# Minibinder substitutions at the surface of a receiver-domain protein

A phenylalanine in a surface loop marks the binding site on the target, Cyclic-phosphate processing Receiver domain-containing protein. An 80-residue helical minibinder is modelled against this loop and the neighboring strands. All structures and binding effects described here are computed predictions, not experimental measurements.

Target sequence: MYVMIDDLRDINKFTSDYVRDDEKLVLRTFEDGMNFVKHTNLTDITLFMDNDLGDDVGREGYDILSHAIDHRNFPRTVVLVTSNPVGHSKMALLLSHSGQYKRVGSIFMRYDTCRTSM

Starting binder sequence: SIERLVMGALSHYGMVAAVIELGRRSTASSPEGREFLSRVRRSIRRYLREEAGMTDADEIDARVDEMVRYVAQMIDELSQ

In silico complex, binder last:
């Protein structure tokens, strides 16, 4: 399942139309994004994460992602889609410091538990 | 940076999820990987001409090669 937390963009910029609509979810506000990570197991989710959400009091995508990581609710994959270099760096450090993710550019893939099984 | 150009091109054509899913199951050198990279190459060339406004064929070709190599590396790193 693909989830995007972004106040403006179309998720099809990242998944195109070949991904079924029931495998995609877009959350447009801080409250919707935060409620989602508080109430949903993210283990099988690919998360496209923006930082600048247009929030009235300046709450950011970083705060949503930090909440998930602090509560050990680790998305399978996180893609940092923000053009804000400060927000990008803050979220990248958060994911890297968790010890849970292999980084490939802006893509953070959670480590598998076992790669040597027969 | 090369990464920003690559992510811009991939997101312009909706290919970021496809890179992730391919990296989970295969490598850049596999038959599926080579077929995907051929599509990426065509998309990147179009992006450089139409969105980045490049006009010199030799510069376009060199940048396409660099960007496709970067995507291939992304796939292989994701597959490890």
């Amino acid at each position: 399942m693909y989830v995007m937390i972004d106040d403006l963009r179309d998720i099809n910029k990242f998944t195109s139309d070949y991904v079924r609509d029931d495998e995609k979810l877009v959350l447009r506000t801080f409250e919707d994004g935060m409620n989602f990570v508080k109430h949903t197991n993210l283990t099988d989710i690919t998360l496209f994460m923006d930082n600048d959400l247009g929030d009235d009091v300046g709450r950011e995508g970083y705060d949503i992602l930090s909440h998930a990581i602090d509560h050990r609710n680790f998305p399978r994959t996180v893609v940092l889609v923000t053009s804000n270099p400060v927000g990008h760096s803050k979220m990248a450090l958060l994911l890297s410091h968790s010890g849970q993710y292999k980084r490939v550019g802006s893509i953070f893939m959670r480590y598998d538990t076992c790669r040597t099984s027969m | 940076s090369i990464e920003r150009l690559v992510m811009g091109a991939l997101s312009h054509y909706g290919m970021v999820a496809a890179v992730i899913e391919l990296g989970r199951r295969s490598t850049a050198s596999s038959p599926e990987g080579r077929e995907f990279l051929s599509r990426v190459r065509r998309s990147i060339r179009r992006y450089l001409r139409e969105e980045a406004g490049m006009t010199d064929a030799d510069e376009i070709d060199a940048r396409v090669d660099e960007m496709v190599r970067y995507v291939a590396q992304m796939i292989d790193e994701l597959s490890q």

That phenylalanine, target F14, touches binder S11 and V16 and forms backbone hydrogen bonds with binder V16 and A17. Binder helix 2 continues across target Y2, T77 and I107, while helix 1 reaches target S106 and helix 4 rests on target V104. Each design applies substitutions to the template, the best binder so far, which is initially the starting sequence.

## Helix 2 and the target's F14 loop

The design A17->N ranks worse than the template. Binder A17 sits against target Y2 and T15, and asparagine keeps these contacts while adding a hydrogen bond to Y2. However, binder V16 loses its backbone hydrogen bond to target F14, suggesting that the new side chain disturbs the backbone pairing.

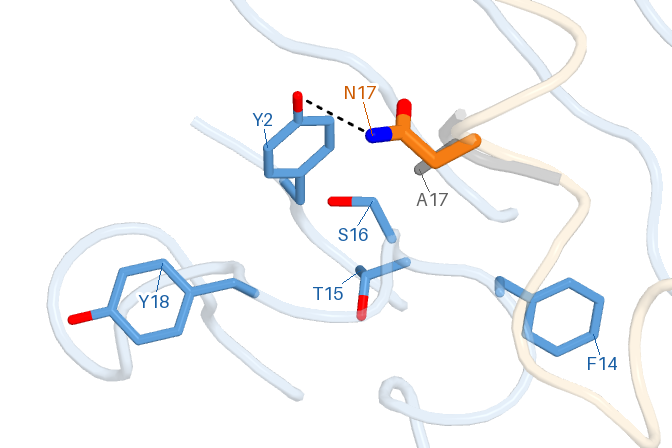
A17->N near target Y2, F14 and T15, with the old side chain in gray, the new one in orange and target residues in blue. These views use one predicted model apiece and draw its polar contacts as dashes; the text counts only contacts that most of the models share.

With A17->F, the modelled interface deteriorates. The ring retains alanine's contacts and also lies against target F14, Y18 and V19. No lost contact explains the result, although the bulky ring may be difficult to accommodate where the two backbones meet.

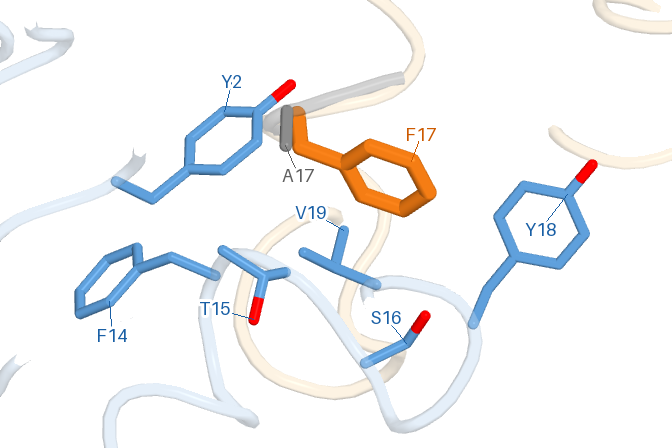
A17->F with target Y2, F14, T15, Y18 and V19.

M15->L + A17->M + R24->E is inferior by the score. Binder L15 loses a marginal contact with target F14, while M17 extends to target F14 and F48. Binder E24 keeps contact with target M109 but lacks arginine's hydrogen bonds to T46 and T77. Elsewhere, binder E21 gains a hydrogen bond to target Y18, V16 loses its backbone bond to target F14, and I20 leaves target T77. The losses may outweigh the gains, but no single substitution can be blamed.

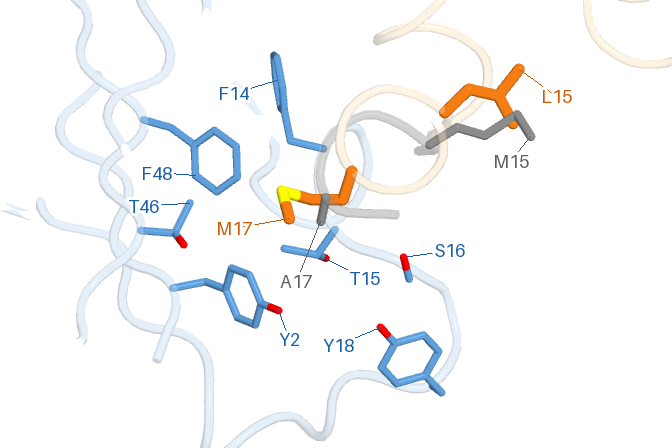
M15->L + A17->M with target Y2, F14, T15 and F48.

For E3->M + A17->Y + E21->R, the ranking is far worse. The binder cannot be placed reliably, so its new contacts are unknown. In the template, binder E3 hydrogen-bonds to target S106 and E21 to target Y2. Removing these carboxylates while adding a large ring at position 17 could disrupt several parts of the interface at once.

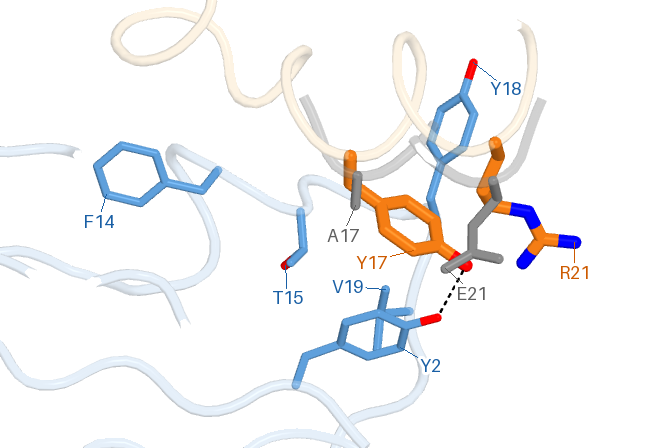
A17->Y + E21->R with target Y2, F14, T15 and Y18.

## The binder loop and the length of helix 2

G14->H ranks worse. Binder G14, in the loop before helix 2, pairs its backbone with those of target K13 and S16. Histidine exchanges this pairing for a hydrogen bond to the backbone of target N12. Glycine's small size and conformational freedom probably allow the closer fit between the loops.

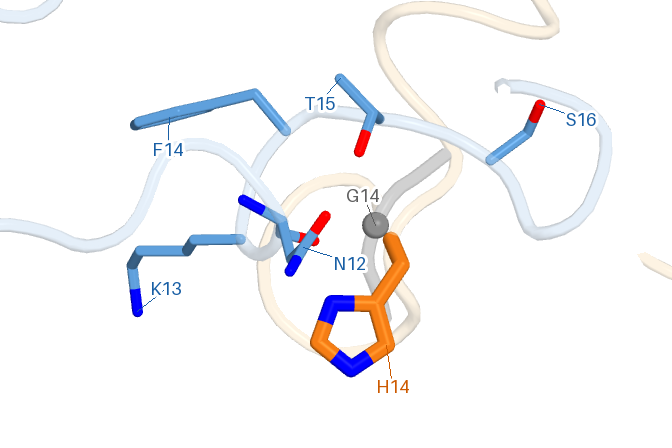
G14->H with target N12, K13 and S16.

The modelled interface deteriorates with A18->I + R24->I + Y70->Q. Binder I18 makes fuller contact with target Y18 than alanine does, but I24 retains only target M109 and cannot replace arginine's hydrogen bonds. Binder Q70 loses a glancing contact with target G105, and binder E3 disengages from target G105 and S106. The added nonpolar contact apparently fails to offset these losses, though the individual effects are unresolved.

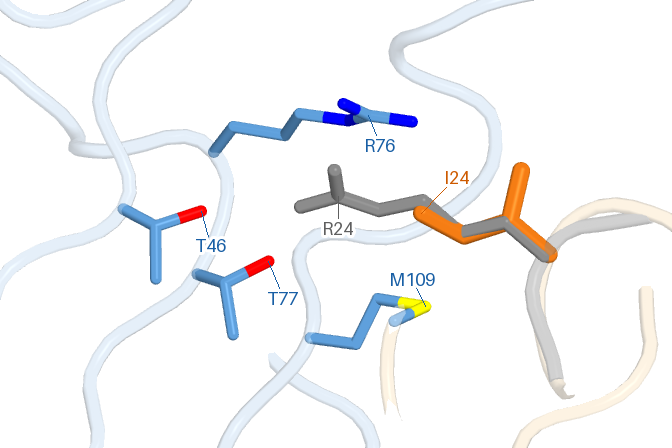
R24->I with target T46, R76, T77 and M109.

By the score, A17->G is inferior to the template, which is still the starting binder. The backbone hydrogen bond to target F14 survives, but contact with target Y2 and T15 disappears. Alanine's methyl group seems to fill useful space, and glycine may also destabilize the helix.

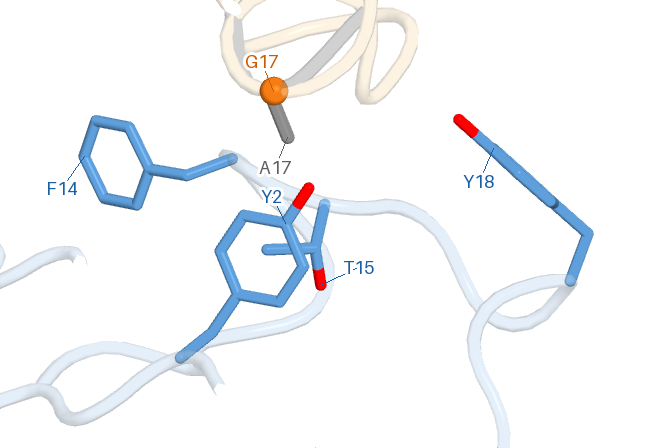
A17->G with target Y2, F14, T15 and Y18.

S11->A + A17->N + R24->E ranks better and becomes the template. Binder A11 stays against target F14. Binder N17 keeps alanine's contacts and adds hydrogen bonds to target Y18 and to the side chain and backbone of target S16. Binder E24 gives up the bonds to target T46 and T77 but forms a salt bridge with target R76, where arginine had placed a like charge. Binder G14 and E21 gain hydrogen bonds to target S16 and Y18, respectively, while V16 loses its backbone bond to target F14.

A17->N ranks worse alone, and R24->E also occurs in an inferior combination, so the gain can be assigned only to the set. The wider polar network and complementary charges are plausible reasons for it.

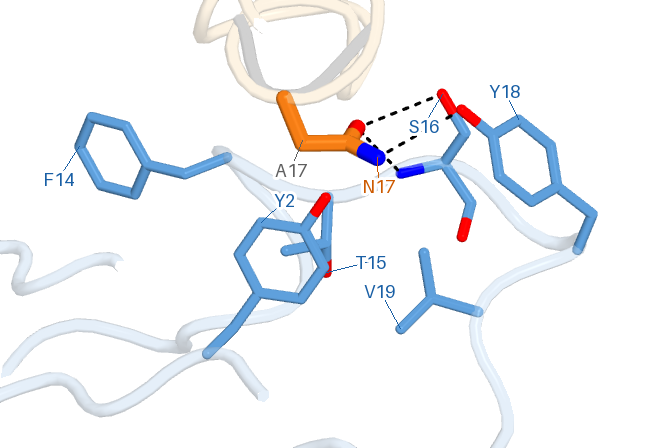
A17->N with target Y2, F14, T15, S16 and Y18.

## Helices 1 and 4 and the target's G105 loop

With E3->D, the modelled interface improves, and the substitution is carried forward. Aspartate preserves the contact with target G105 and the hydrogen bonds to the side chain and backbone of target S106. Binder M7 now meets target S106, and binder M74 meets target I107. The shorter side chain may let both helices settle closer while keeping the same polar anchor.

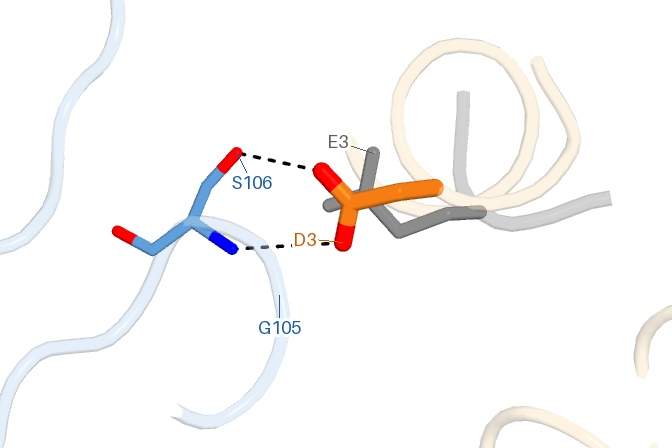
E3->D with target G105 and S106.

Y70->F ranks far worse. Binder Y70, in helix 4, only grazes target G105, and phenylalanine has no persistent contact with the target. This small difference does not account for so large an effect from removing a hydroxyl group.

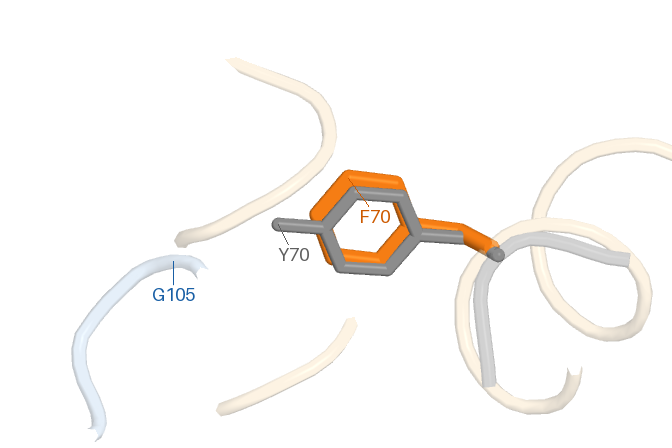
Y70->F with target G105.

G8->A leaves the ranking essentially unchanged and is not retained. Neither residue at this helix 1 position makes lasting contact with the target, and alanine's greater helix-forming tendency brings no evident benefit.

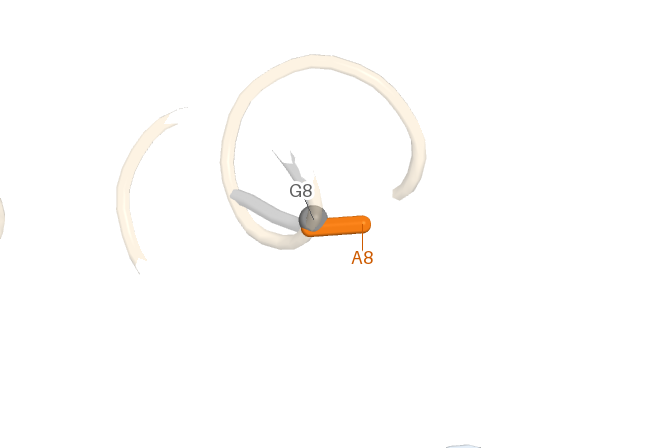
G8->A, with no target residue near enough to be drawn.

## The face of the target's strands

The modelled interface deteriorates sharply with I20->E. Binder I20, in helix 2, lies against target T77 and I107. Glutamate keeps both contacts and adds a hydrogen bond to T77. The likely cost is partial burial of a charge on a largely nonpolar surface, where the new bond would compensate poorly for lost water.

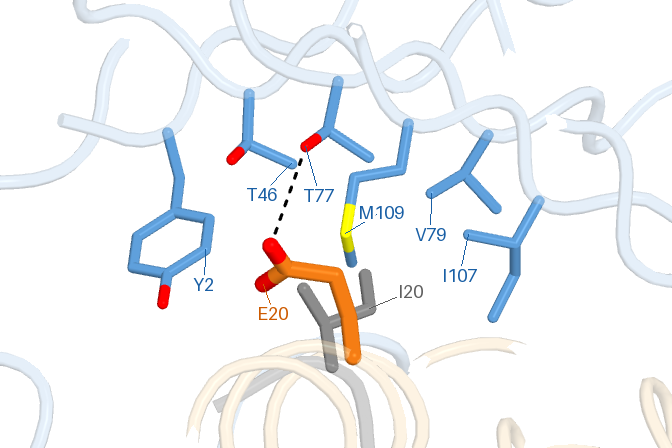
I20->E with target T77, V79, I107 and M109.

A11->H is superior by the score and enters the template. Alanine at this helix 1 position touches only target F14, whereas histidine also reaches target V81. The ring appears to fill space between the target's loop and strand, which may outweigh the loss of binder N17's backbone hydrogen bond to target F14.

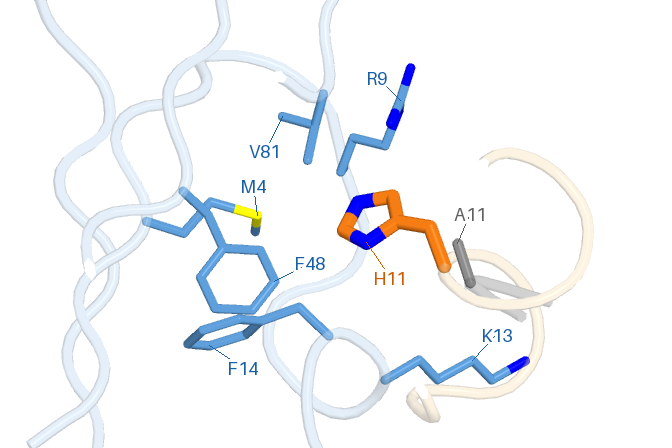
A11->H with target M4, F14, F48 and V81.

## The junction of helices 1 and 2

G14->L + A18->M + M74->Y ranks far worse, and the prediction yields no dependable arrangement of the complex. In the template, binder G14 hydrogen-bonds to target K13 and S16, A18 lightly touches target S16 and Y18, and M74 covers target V104 and I107. Each replacement is larger, so crowding is plausible, but its source cannot be isolated.

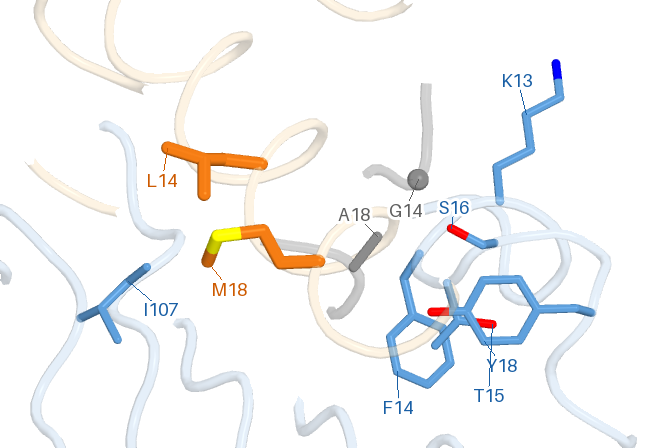
G14->L + A18->M laid onto the template's pose, with target K13, F14, S16 and Y18.

Y13->I is far inferior by the score. Binder Y13, in helix 1, has only a faint contact with target K13, which isoleucine does not maintain. Binder H11 leaves target V81 and meets target K13, while binder V16 regains contact with target F14 and N17 recovers its backbone bond to that residue. These shifts suggest an indirect effect, with the branched isoleucine altering how the end of the helix sits.

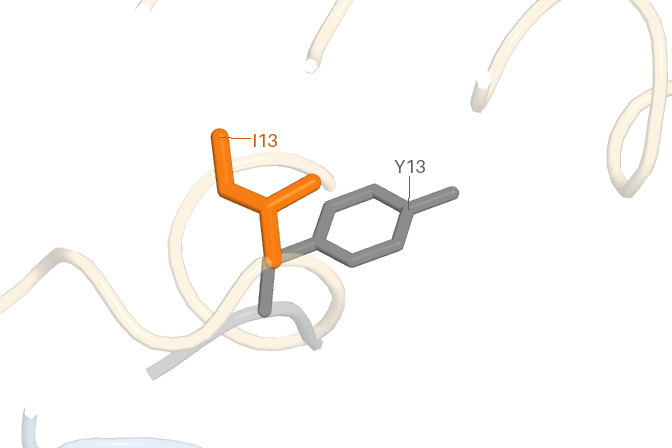
Y13->I, with no target residue close enough to appear.

With G14->V, the modelled interface deteriorates greatly. Valine presses against target K13, T15 and S16, but glycine's hydrogen bonds are lost. Although binder N17 gains contact with target S16 and a backbone bond to target F14, binder H11 separates from target V81, and V16 from target F48 and V79. As with histidine, a side chain here seems to prevent close pairing of the loops.

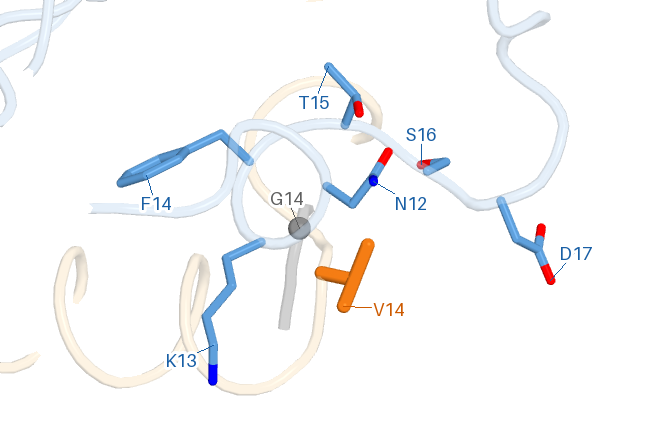
G14->V with target K13, F14, T15 and S16.

## The complete interface

The best design overall carries E3->D + S11->H + A17->N + R24->E, with position 11 reached by way of alanine. It ranks far better than the starting binder, and its interface is predicted with confidence.

Final binder sequence: SIDRLVMGALHHYGMVNAVIELGERSTASSPEGREFLSRVRRSIRRYLREEAGMTDADEIDARVDEMVRYVAQMIDELSQ

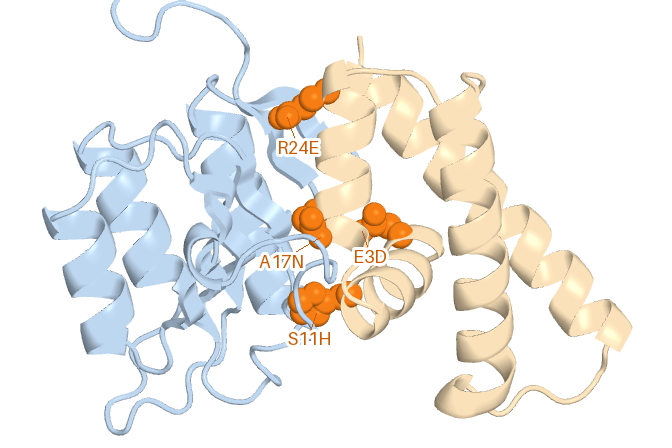
The final complex, with the target in pale blue, the binder in pale orange and side chains that differ from the start as orange spheres.

Along the target's F14 loop, the predictions favor glycine at binder position 14, for backbone pairing with target K13 and S16, and histidine at position 11, spanning target F14 and V81. Binder N17 and E21 supply hydrogen bonds to the patch formed by target Y2, S16 and Y18. Asparagine is favored only as introduced with the substitutions at positions 11 and 24; in the starting background, alanine is preferred to asparagine, glycine and phenylalanine.

Across the strands, the favored design is nonpolar: binder V16 meets target F48 and V79, I20 meets target I107, and M74 and L78 together cover target V104, I107 and M109. Acidic residues border this surface. Binder D3 hydrogen-bonds to target S106, E24 pairs with target R76, and the backbone of E77 bonds to target K102.

The predictions argue against a side chain at binder position 14, an aromatic ring at 17 and a negative charge at 20. They also favor keeping binder Y13 and Y70, whose tested single replacements rank far worse even though both tyrosines make little direct contact with the target.